The target is an anti-sigma factor antagonist from Leptospira, or possibly one domain of it: METKSDPLNQKSNELKFSIENISSSGTLPGPAIIVQIQGDINIFSAKKLKDAFNEAIEKKVYIHLIDLSGVRTMDSSGIATFIGAQNQLSKIAGGGLVLYSLTPQIEKMLELTRLKALFRTASNFSEAIRILSV

The starting design is an 86-residue minibinder: SSEEEDIEELERRLIELARSAAREYLPGSEGERIFRRILRRIRRAVREARENAEDLEELRDDIIDIIASEFDELFDRIRRYQAENQ

Here is the predicted structure of the unmutated complex.
Amino acid sequence: METKSDPLNQKSNELKFSIENISSSGTLPGPAIIVQIQGDINIFSAKKLKDAFNEAIEKKVYIHLIDLSGVRTMDSSGIATFIGAQNQLSKIAGGGLVLYSLTPQIEKMLELTRLKALFRTASNFSEAIRILSV
Amino acid sequence: SSEEEDIEELERRLIELARSAAREYLPGSEGERIFRRILRRIRRAVREARENAEDLEELRDDIIDIIASEFDELFDRIRRYQAENQ
């Protein structure tokens, strides 16, 4: 666990994220993780996210709910990392990835790049659950 | 068809995403060199997919697969470069 006293963490919008596991429920086709992200997504922080996605997949958790409410900037490496994760999960029965609670900055970026249509997005957690529940 | 045009636009947008990442994280000539190598692999694989896909849905999926796999290699190369030049 990274300490809060790191001077570089205080001077930059360094990535922090937490992962919550949700047991299989009657509404989801299997177990899920909720990934709550705070900070900027760049090539190094995107690697940390990818490693976490891969660890979940190794544990047979194929439903990934990604909370972007704390993300103000994401560069090309972040977008590409989510495309790769979604592509991998879409090949697995019952698998899927939803991005939710996008900030206006992230929403605008996905629209300007014309890549938003590749993702399933939701305005909040309840909608994200509904999208993946069938 | 408009579906074929959508697939071509998707390919262009994904390739531009890779180009942007290379330019953002690698100095000039190194970024261009790495991107050109990746682009050559993408174009060869997409050409093969266009010859072999049975329908446009399969082609779209193949193109996303091809380019997504190249993202992984590109980002690994960028991270190695930055570690070596820190």

The site is mostly helical. Binder helix 1 lies along target S76, I79, A80, L115 and L118 and passes the charged loop residues D75 and R114. Binder helix 3 runs from target N87 and K91, past A80 and K50, to I43, F44 and K47.

Every structure and binding outcome here comes from computation, and none has been measured. Edited positions belong to the binder, and each mutant is compared with its parent, the best design up to that point.

If we swap in R to N at position 13 and F to M at position 71, does the binder hold onto the target any differently?

Prediction: Yes, it holds on better. In helix 1, R13 sits near target R114, positive beside positive. N13 removes that pairing, hydrogen-bonds to the R114 backbone and still touches target L115. In helix 3, M71 rests on target A80 as F71 did. Charge relief is a plausible reason, though the edits are not separated. Both are carried forward.

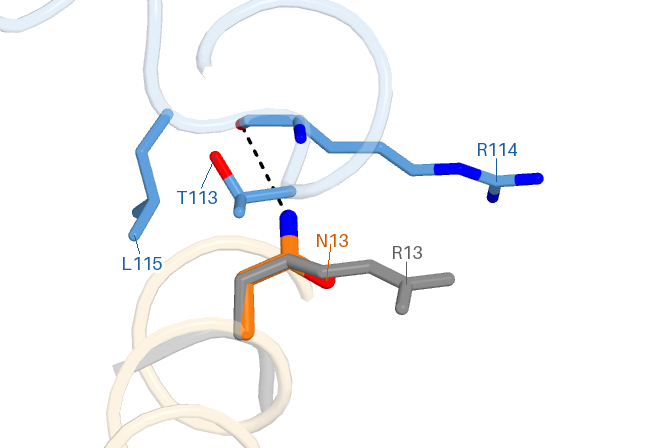
R to N at position 13 near target R114 and L115, with the old side chain gray, the new one orange and target residues blue. Throughout, dashed lines are the polar contacts of just the one model drawn; the description keeps to bonds found in a majority of the models.

What is the binding outcome of S to E at position 20 and E to L at position 24?

Prediction: An improvement. S20 only grazes target S76, while the longer E20 hydrogen-bonds to it. One turn along helix 1, E24 places a negative charge beside target D75, and L24 replaces it with an uncharged contact. Either change could help, and both enter the parent.

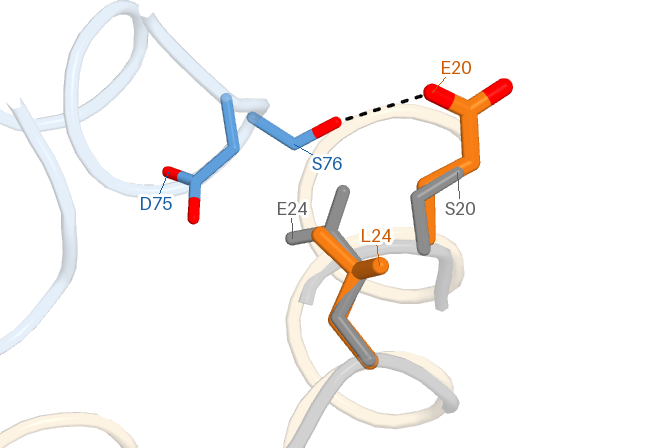
E to L at position 24 and S to E at position 20, beside target D75 and S76.

Are L to F at position 14, L to Y at position 17, R to A at position 79 and Q to I at position 82 likely to hurt the interaction?

Prediction: Yes, severely. No reliable bound arrangement emerges, so we have only the old contacts to read. L14 touches target I83 and L115, and L17 nestles among target S76, I79, A80 and L115. At the far end, R79 and Q82 both meet target F44. Rings may fit poorly where the leucines sit, but the cause is unresolved.

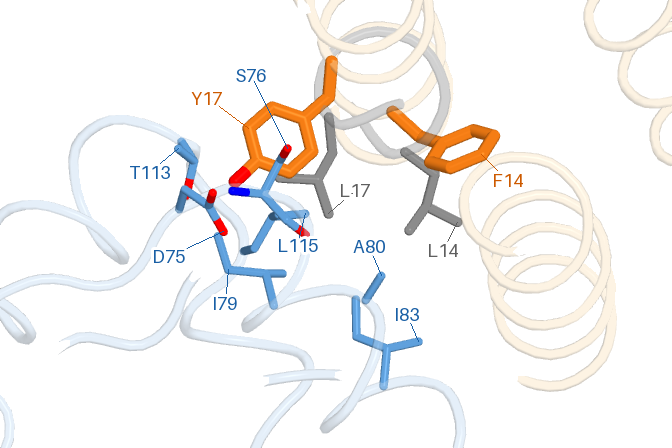
L to Y at position 17 and L to F at position 14, with target I79, A80, I83 and L115.

Do A to I at position 21, A to V at position 68, F to E at position 75 and Q to Y at position 82 make the binder stick better?

Prediction: Yes, they improve binding. I21 reaches target S77 as well as S76, perhaps filling space that alanine leaves open. V68 only skims target I83 and G84, and Y82 takes over the contact with target F44. E75 keeps target I43 but gives up the phenylalanine's contacts with S77 and A80, and binder E20 loses its hydrogen bond. No single edit can take the credit, and all four join the parent.

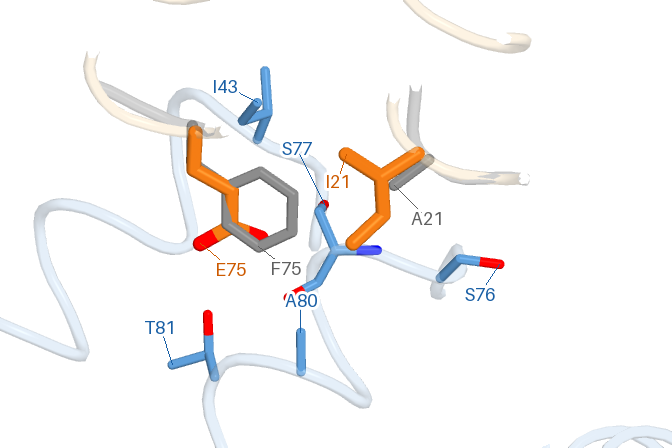
F to E at position 75 and A to I at position 21, near target I43, S76, S77 and A80.

With I to Q at position 64 and R to D at position 79, does the binder's hold change?

Prediction: Not really. Q64 adds a hydrogen bond to the existing contact with target N87. D79 forms a salt bridge with target K47 but loses the arginine's hydrogen bond to the target I43 backbone. Exposed polar bonds compete with water, which may explain the lack of gain. The parent stays.

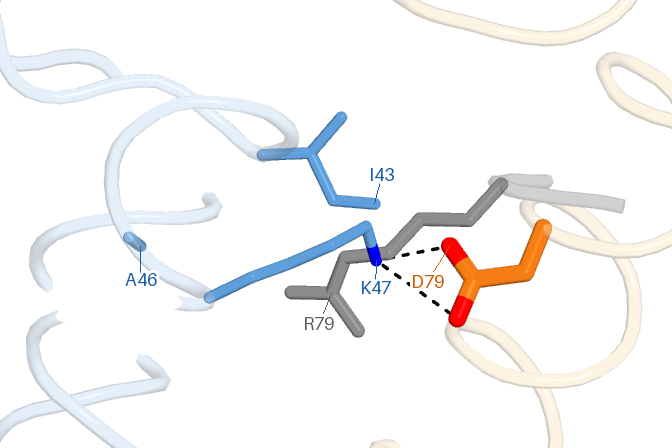
R to D at position 79, beside target I43 and K47.

What follows from L to K at position 14, E to A at position 20, Y to V at position 25 and R to A at position 60?

Prediction: A large reduction in binding, with no dependable model of the complex. In the parent, E20 and R60 hardly meet the target, whereas L14 touches target L115 and Y25 hydrogen-bonds to target D75 and the I43 backbone. Valine cannot make those side-chain bonds, and lysine brings charge to a greasy spot, so these two are the likelier causes.

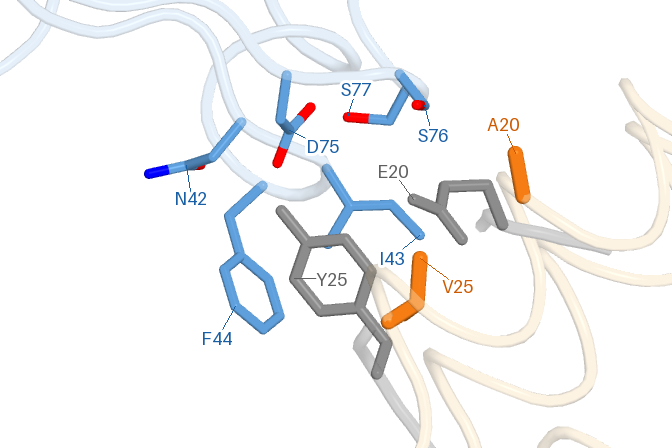
Y to V at position 25 and E to A at position 20, laid onto the parent's pose near target I43, D75 and S76.

Should we expect harm from L to Y at position 14, R to K at position 60, D to N at position 65 and I to A at position 78?

Prediction: Yes, a great deal. Y14 actually touches more than leucine, adding target I83 and L118, while K60 loses only a faint contact. But N65 gives up the salt bridge to target K91 and the hydrogen bond to N87, and A78 scarcely reaches target I43. Weakening helix 3 at both ends may outweigh anything the ring adds.

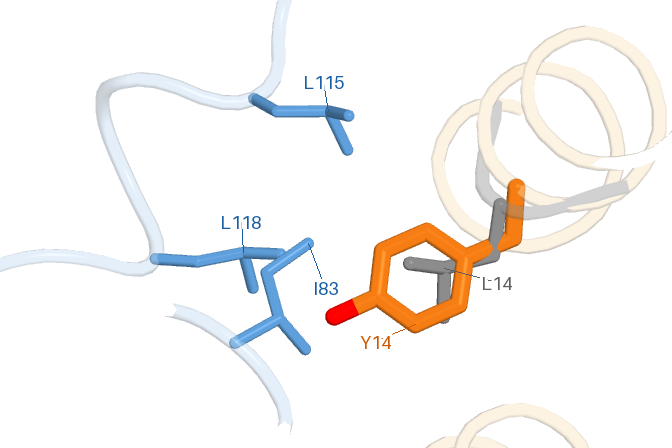
L to Y at position 14, among target I83, L115 and L118.

Is binding strengthened by L to F at position 10, L to Q at position 17, D to K at position 72 and R to K at position 79?

Prediction: No, it becomes far worse. F10 adds target L115 to its contact with L118. Q17 hydrogen-bonds to target S76 but leaves the nonpolar I79 and A80. K72 cannot keep the aspartate's salt bridge to target K50, and K79 only brushes target I43 and K47. The lost hydrophobic fit and reversed charge are reasonable suspects.

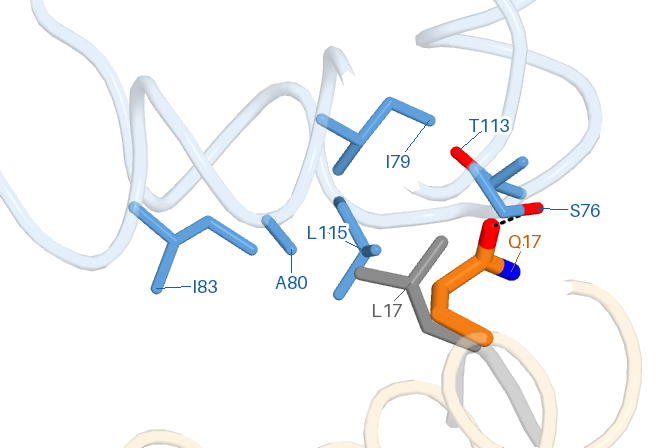
L to Q at position 17, with target S76, I79, A80 and T113.

If we introduce L to M at position 17 and V to L at position 68, does the binder hold on any differently?

Prediction: Yes, it loses some hold. M17 keeps target I79, A80 and L115, trading S76 for I83. L68 also presses on target I83 and reaches N87, while binder M71 loses target A80. All these side chains are hydrophobic, so the trouble may be shape, with the new ones crowding the middle of the interface.

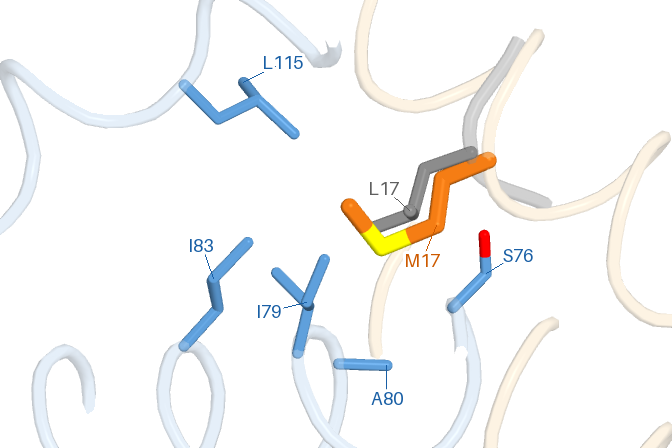
L to M at position 17, among target S76, I79, A80, I83 and L115.

What is the outcome of R to L at position 79 and Y to D at position 82?

Prediction: No meaningful shift. L79 drops the hydrogen bond to the target I43 backbone and lies against F44 and K47. D82 still touches target F44. Neither that bond nor the tyrosine ring appears essential at this end of helix 3, and the parent is kept.

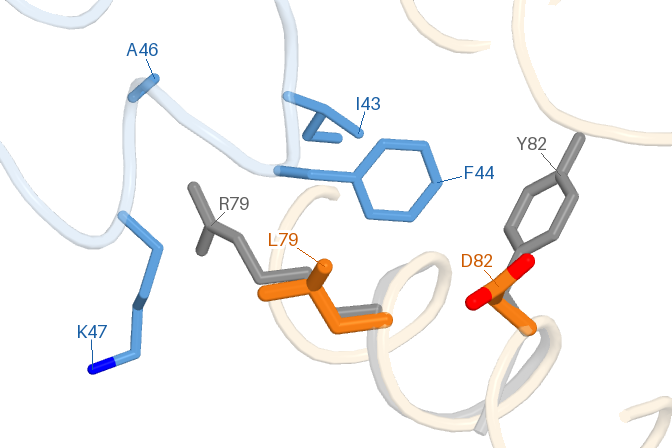
R to L at position 79 and Y to D at position 82, near target I43, F44 and K47.

Would R to F at position 79 and Y to H at position 82 hurt the interaction?

Prediction: No, it probably stays the same. F79 spreads over target I43, F44 and K47 without the arginine's hydrogen bond, and H82 stays on F44. Extra aromatic surface brings no evident benefit here, so the parent stands.

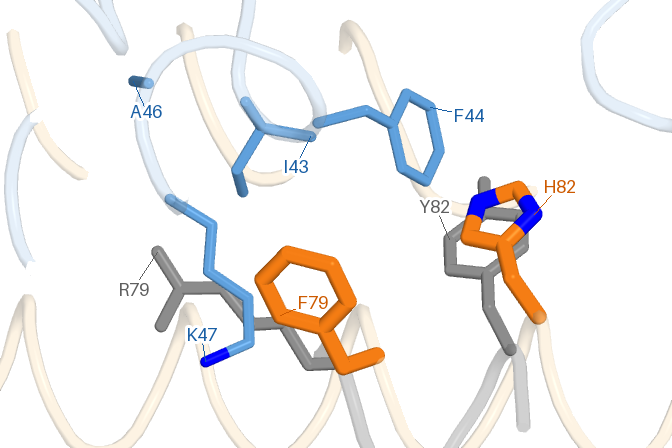
R to F at position 79 and Y to H at position 82, near target I43, F44 and K47.

Do N to R at position 13 and R to Y at position 79 tighten binding?

Prediction: No, it stays roughly where it was. Y79 preserves the arginine's contacts, including the bond to the target I43 backbone. R13 loses its backbone bond to target R114 and restores the like-charge pairing, though it also lies against that residue. This cautions us against crediting N13 alone for the first mutant's gain. The parent keeps N13.

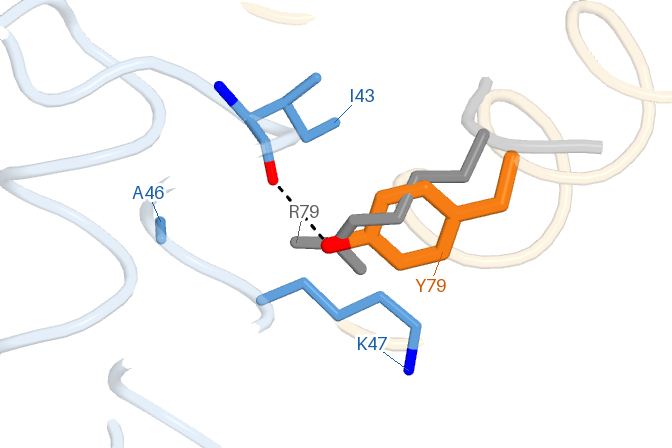
R to Y at position 79, beside target I43 and K47.

Swap in V to I at position 68 and I to H at position 78: is the hold any different?

Prediction: Yes, it is much weaker. I68 bears on target A80, I83 and G84, where valine makes only light contact. H78 still touches target I43, but with a flat, more polar ring. Binder Y25 also stops resting against target D75. Crowding at 68 or a poorer fit at 78 could be responsible, though the contacts alone do not explain so large a drop.

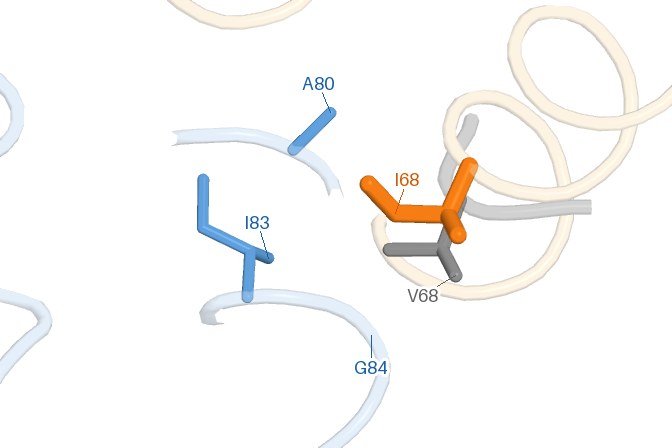
V to I at position 68, facing target A80, I83 and G84.

What happens to binding with E to F at position 75 and R to Y at position 79?

Prediction: No real change. F75 regains target S77 and A80 and adds K50, while Y79 again stands in for arginine. Since the broader contact brings no gain, position 75 seems permissive. The parent keeps its glutamate.

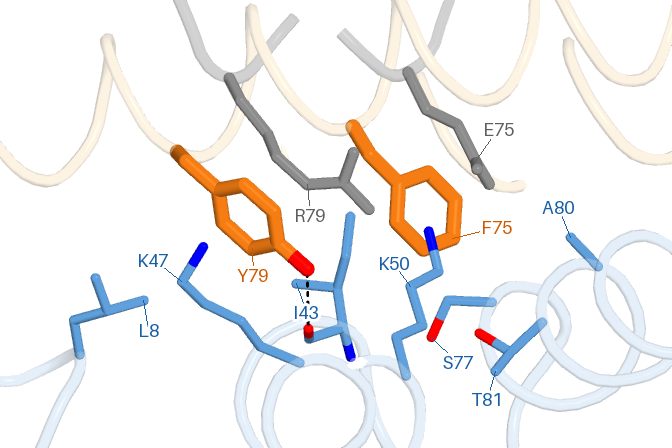
R to Y at position 79 and E to F at position 75, with target I43, K47, K50, S77 and A80.

Are E to Q at position 75 and R to H at position 79 likely to do harm?

Prediction: No, the interaction is about the same. Q75 touches target I43 as glutamate does. H79 keeps the bond to the I43 backbone and adds target F44. Both binder charges can apparently go together, but nothing displaces the parent.

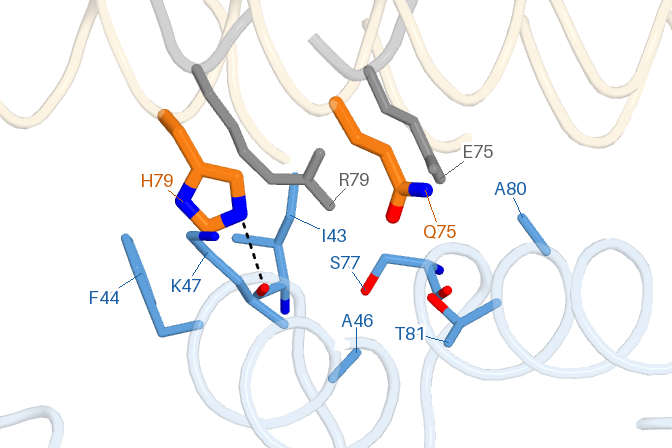
R to H at position 79 and E to Q at position 75, near target I43, F44 and K47.

Does the binder stick better with E to V at position 75 and R to E at position 79?

Prediction: No, binding is much as before. V75 maintains the contact with target I43, while E79 has only glancing contact with I43 and K47. This suggests that the arginine contributes little despite its hydrogen bond. The parent is unchanged.

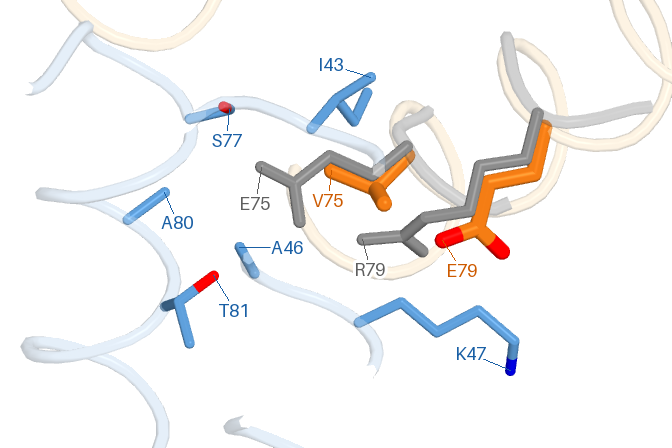
R to E at position 79 and E to V at position 75, near target I43 and K47.

If we make E to D at position 9 and Y to H at position 82, does the hold change?

Prediction: Not appreciably. E9, early in helix 1, just reaches target R114, and the shorter D9 makes no lasting contact. H82 remains on target F44. Both positions behave like the rim of the interface, and the parent stays.

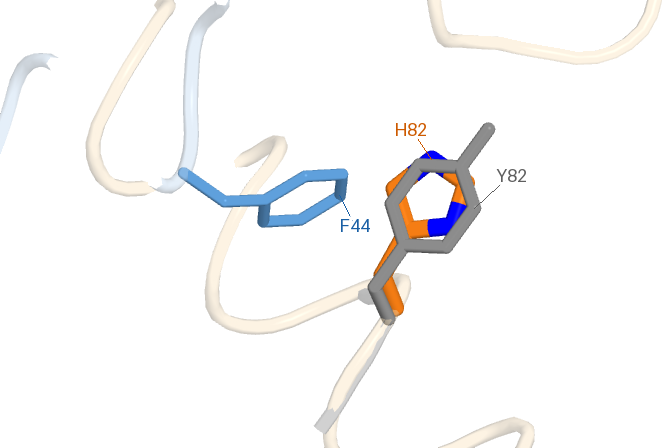
Y to H at position 82, against target F44.

What is the binding outcome of L to Y at position 17 and L to R at position 24?

Prediction: A large reduction. R24 gains a salt bridge with target D75, but Y17 leaves target I79 and A80 and touches T113 instead. Binder N13 and L14 both lose target L115, and N13 loses its hydrogen bond too. The ring may unseat helix 1, at a cost that the new charge pair cannot repay.

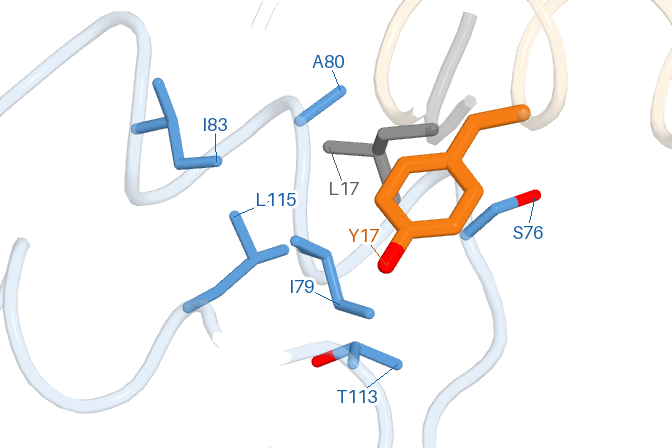
L to Y at position 17, with target I79, A80, T113 and L115.

Will E to R at position 20, L to I at position 24, D to S at position 72 and I to Q at position 78 hurt the interaction?

Prediction: Yes, badly. R20 makes only slight contacts around target S76, and I24 loses target D75. S72 reduces the salt bridge with target K50 to a hydrogen bond, and Q78 puts a polar group against target I43. Earlier mutants altering 72 or 78 also fare poorly, which points toward those positions without isolating them.

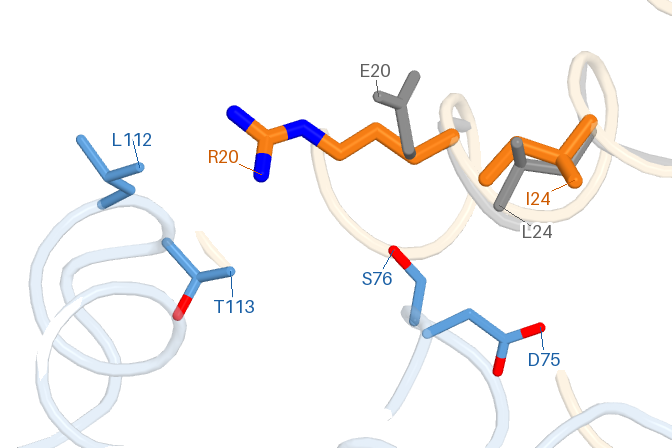
L to I at position 24 and E to R at position 20, near target D75, S76, L112 and T113.

The best design overall is the fourth mutant, carrying N13, E20, I21, L24, V68, M71, E75 and Y82. It is predicted to bind far better than the starting design, and its interface is modelled with confidence.

Its sequence is: SSEEEDIEELERNLIELAREIARLYLPGSEGERIFRRILRRIRRAVREARENAEDLEELRDDIIDIIVSEMDELEDRIRRYYAENQ

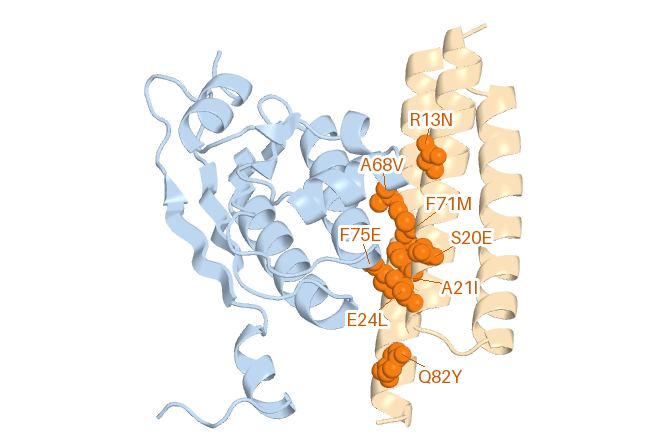
The whole final complex, with the target pale blue, the binder pale orange and side chains that differ from the start as orange spheres.

What, then, does this target want from a binder? Because the edits come in groups, each preference is an inference. On helix 1, the predictions favor leucines at 10, 14 and 17 against the target's hydrophobic patch, with L17 seated on target I79 and A80. They favor I21 over target S76 and S77, an uncharged L24 beside target D75, and Y25 bridging target D75 and the I43 backbone.

On helix 3, they favor acidic residues at 65 and 72 facing target K91 and K50, a compact valine at 68, and isoleucine at 78 against target I43. Binder positions 75, 79 and 82 accept varied chemistry with little predicted change.

The predictions argue against rings or polar side chains at 14 and 17, anything larger than valine at 68, small or polar replacements at 78, and the loss of Y25 or either acidic anchor. In these models, an added contact or salt bridge is no assurance of tighter binding, and preserving the hydrophobic fit appears to matter more.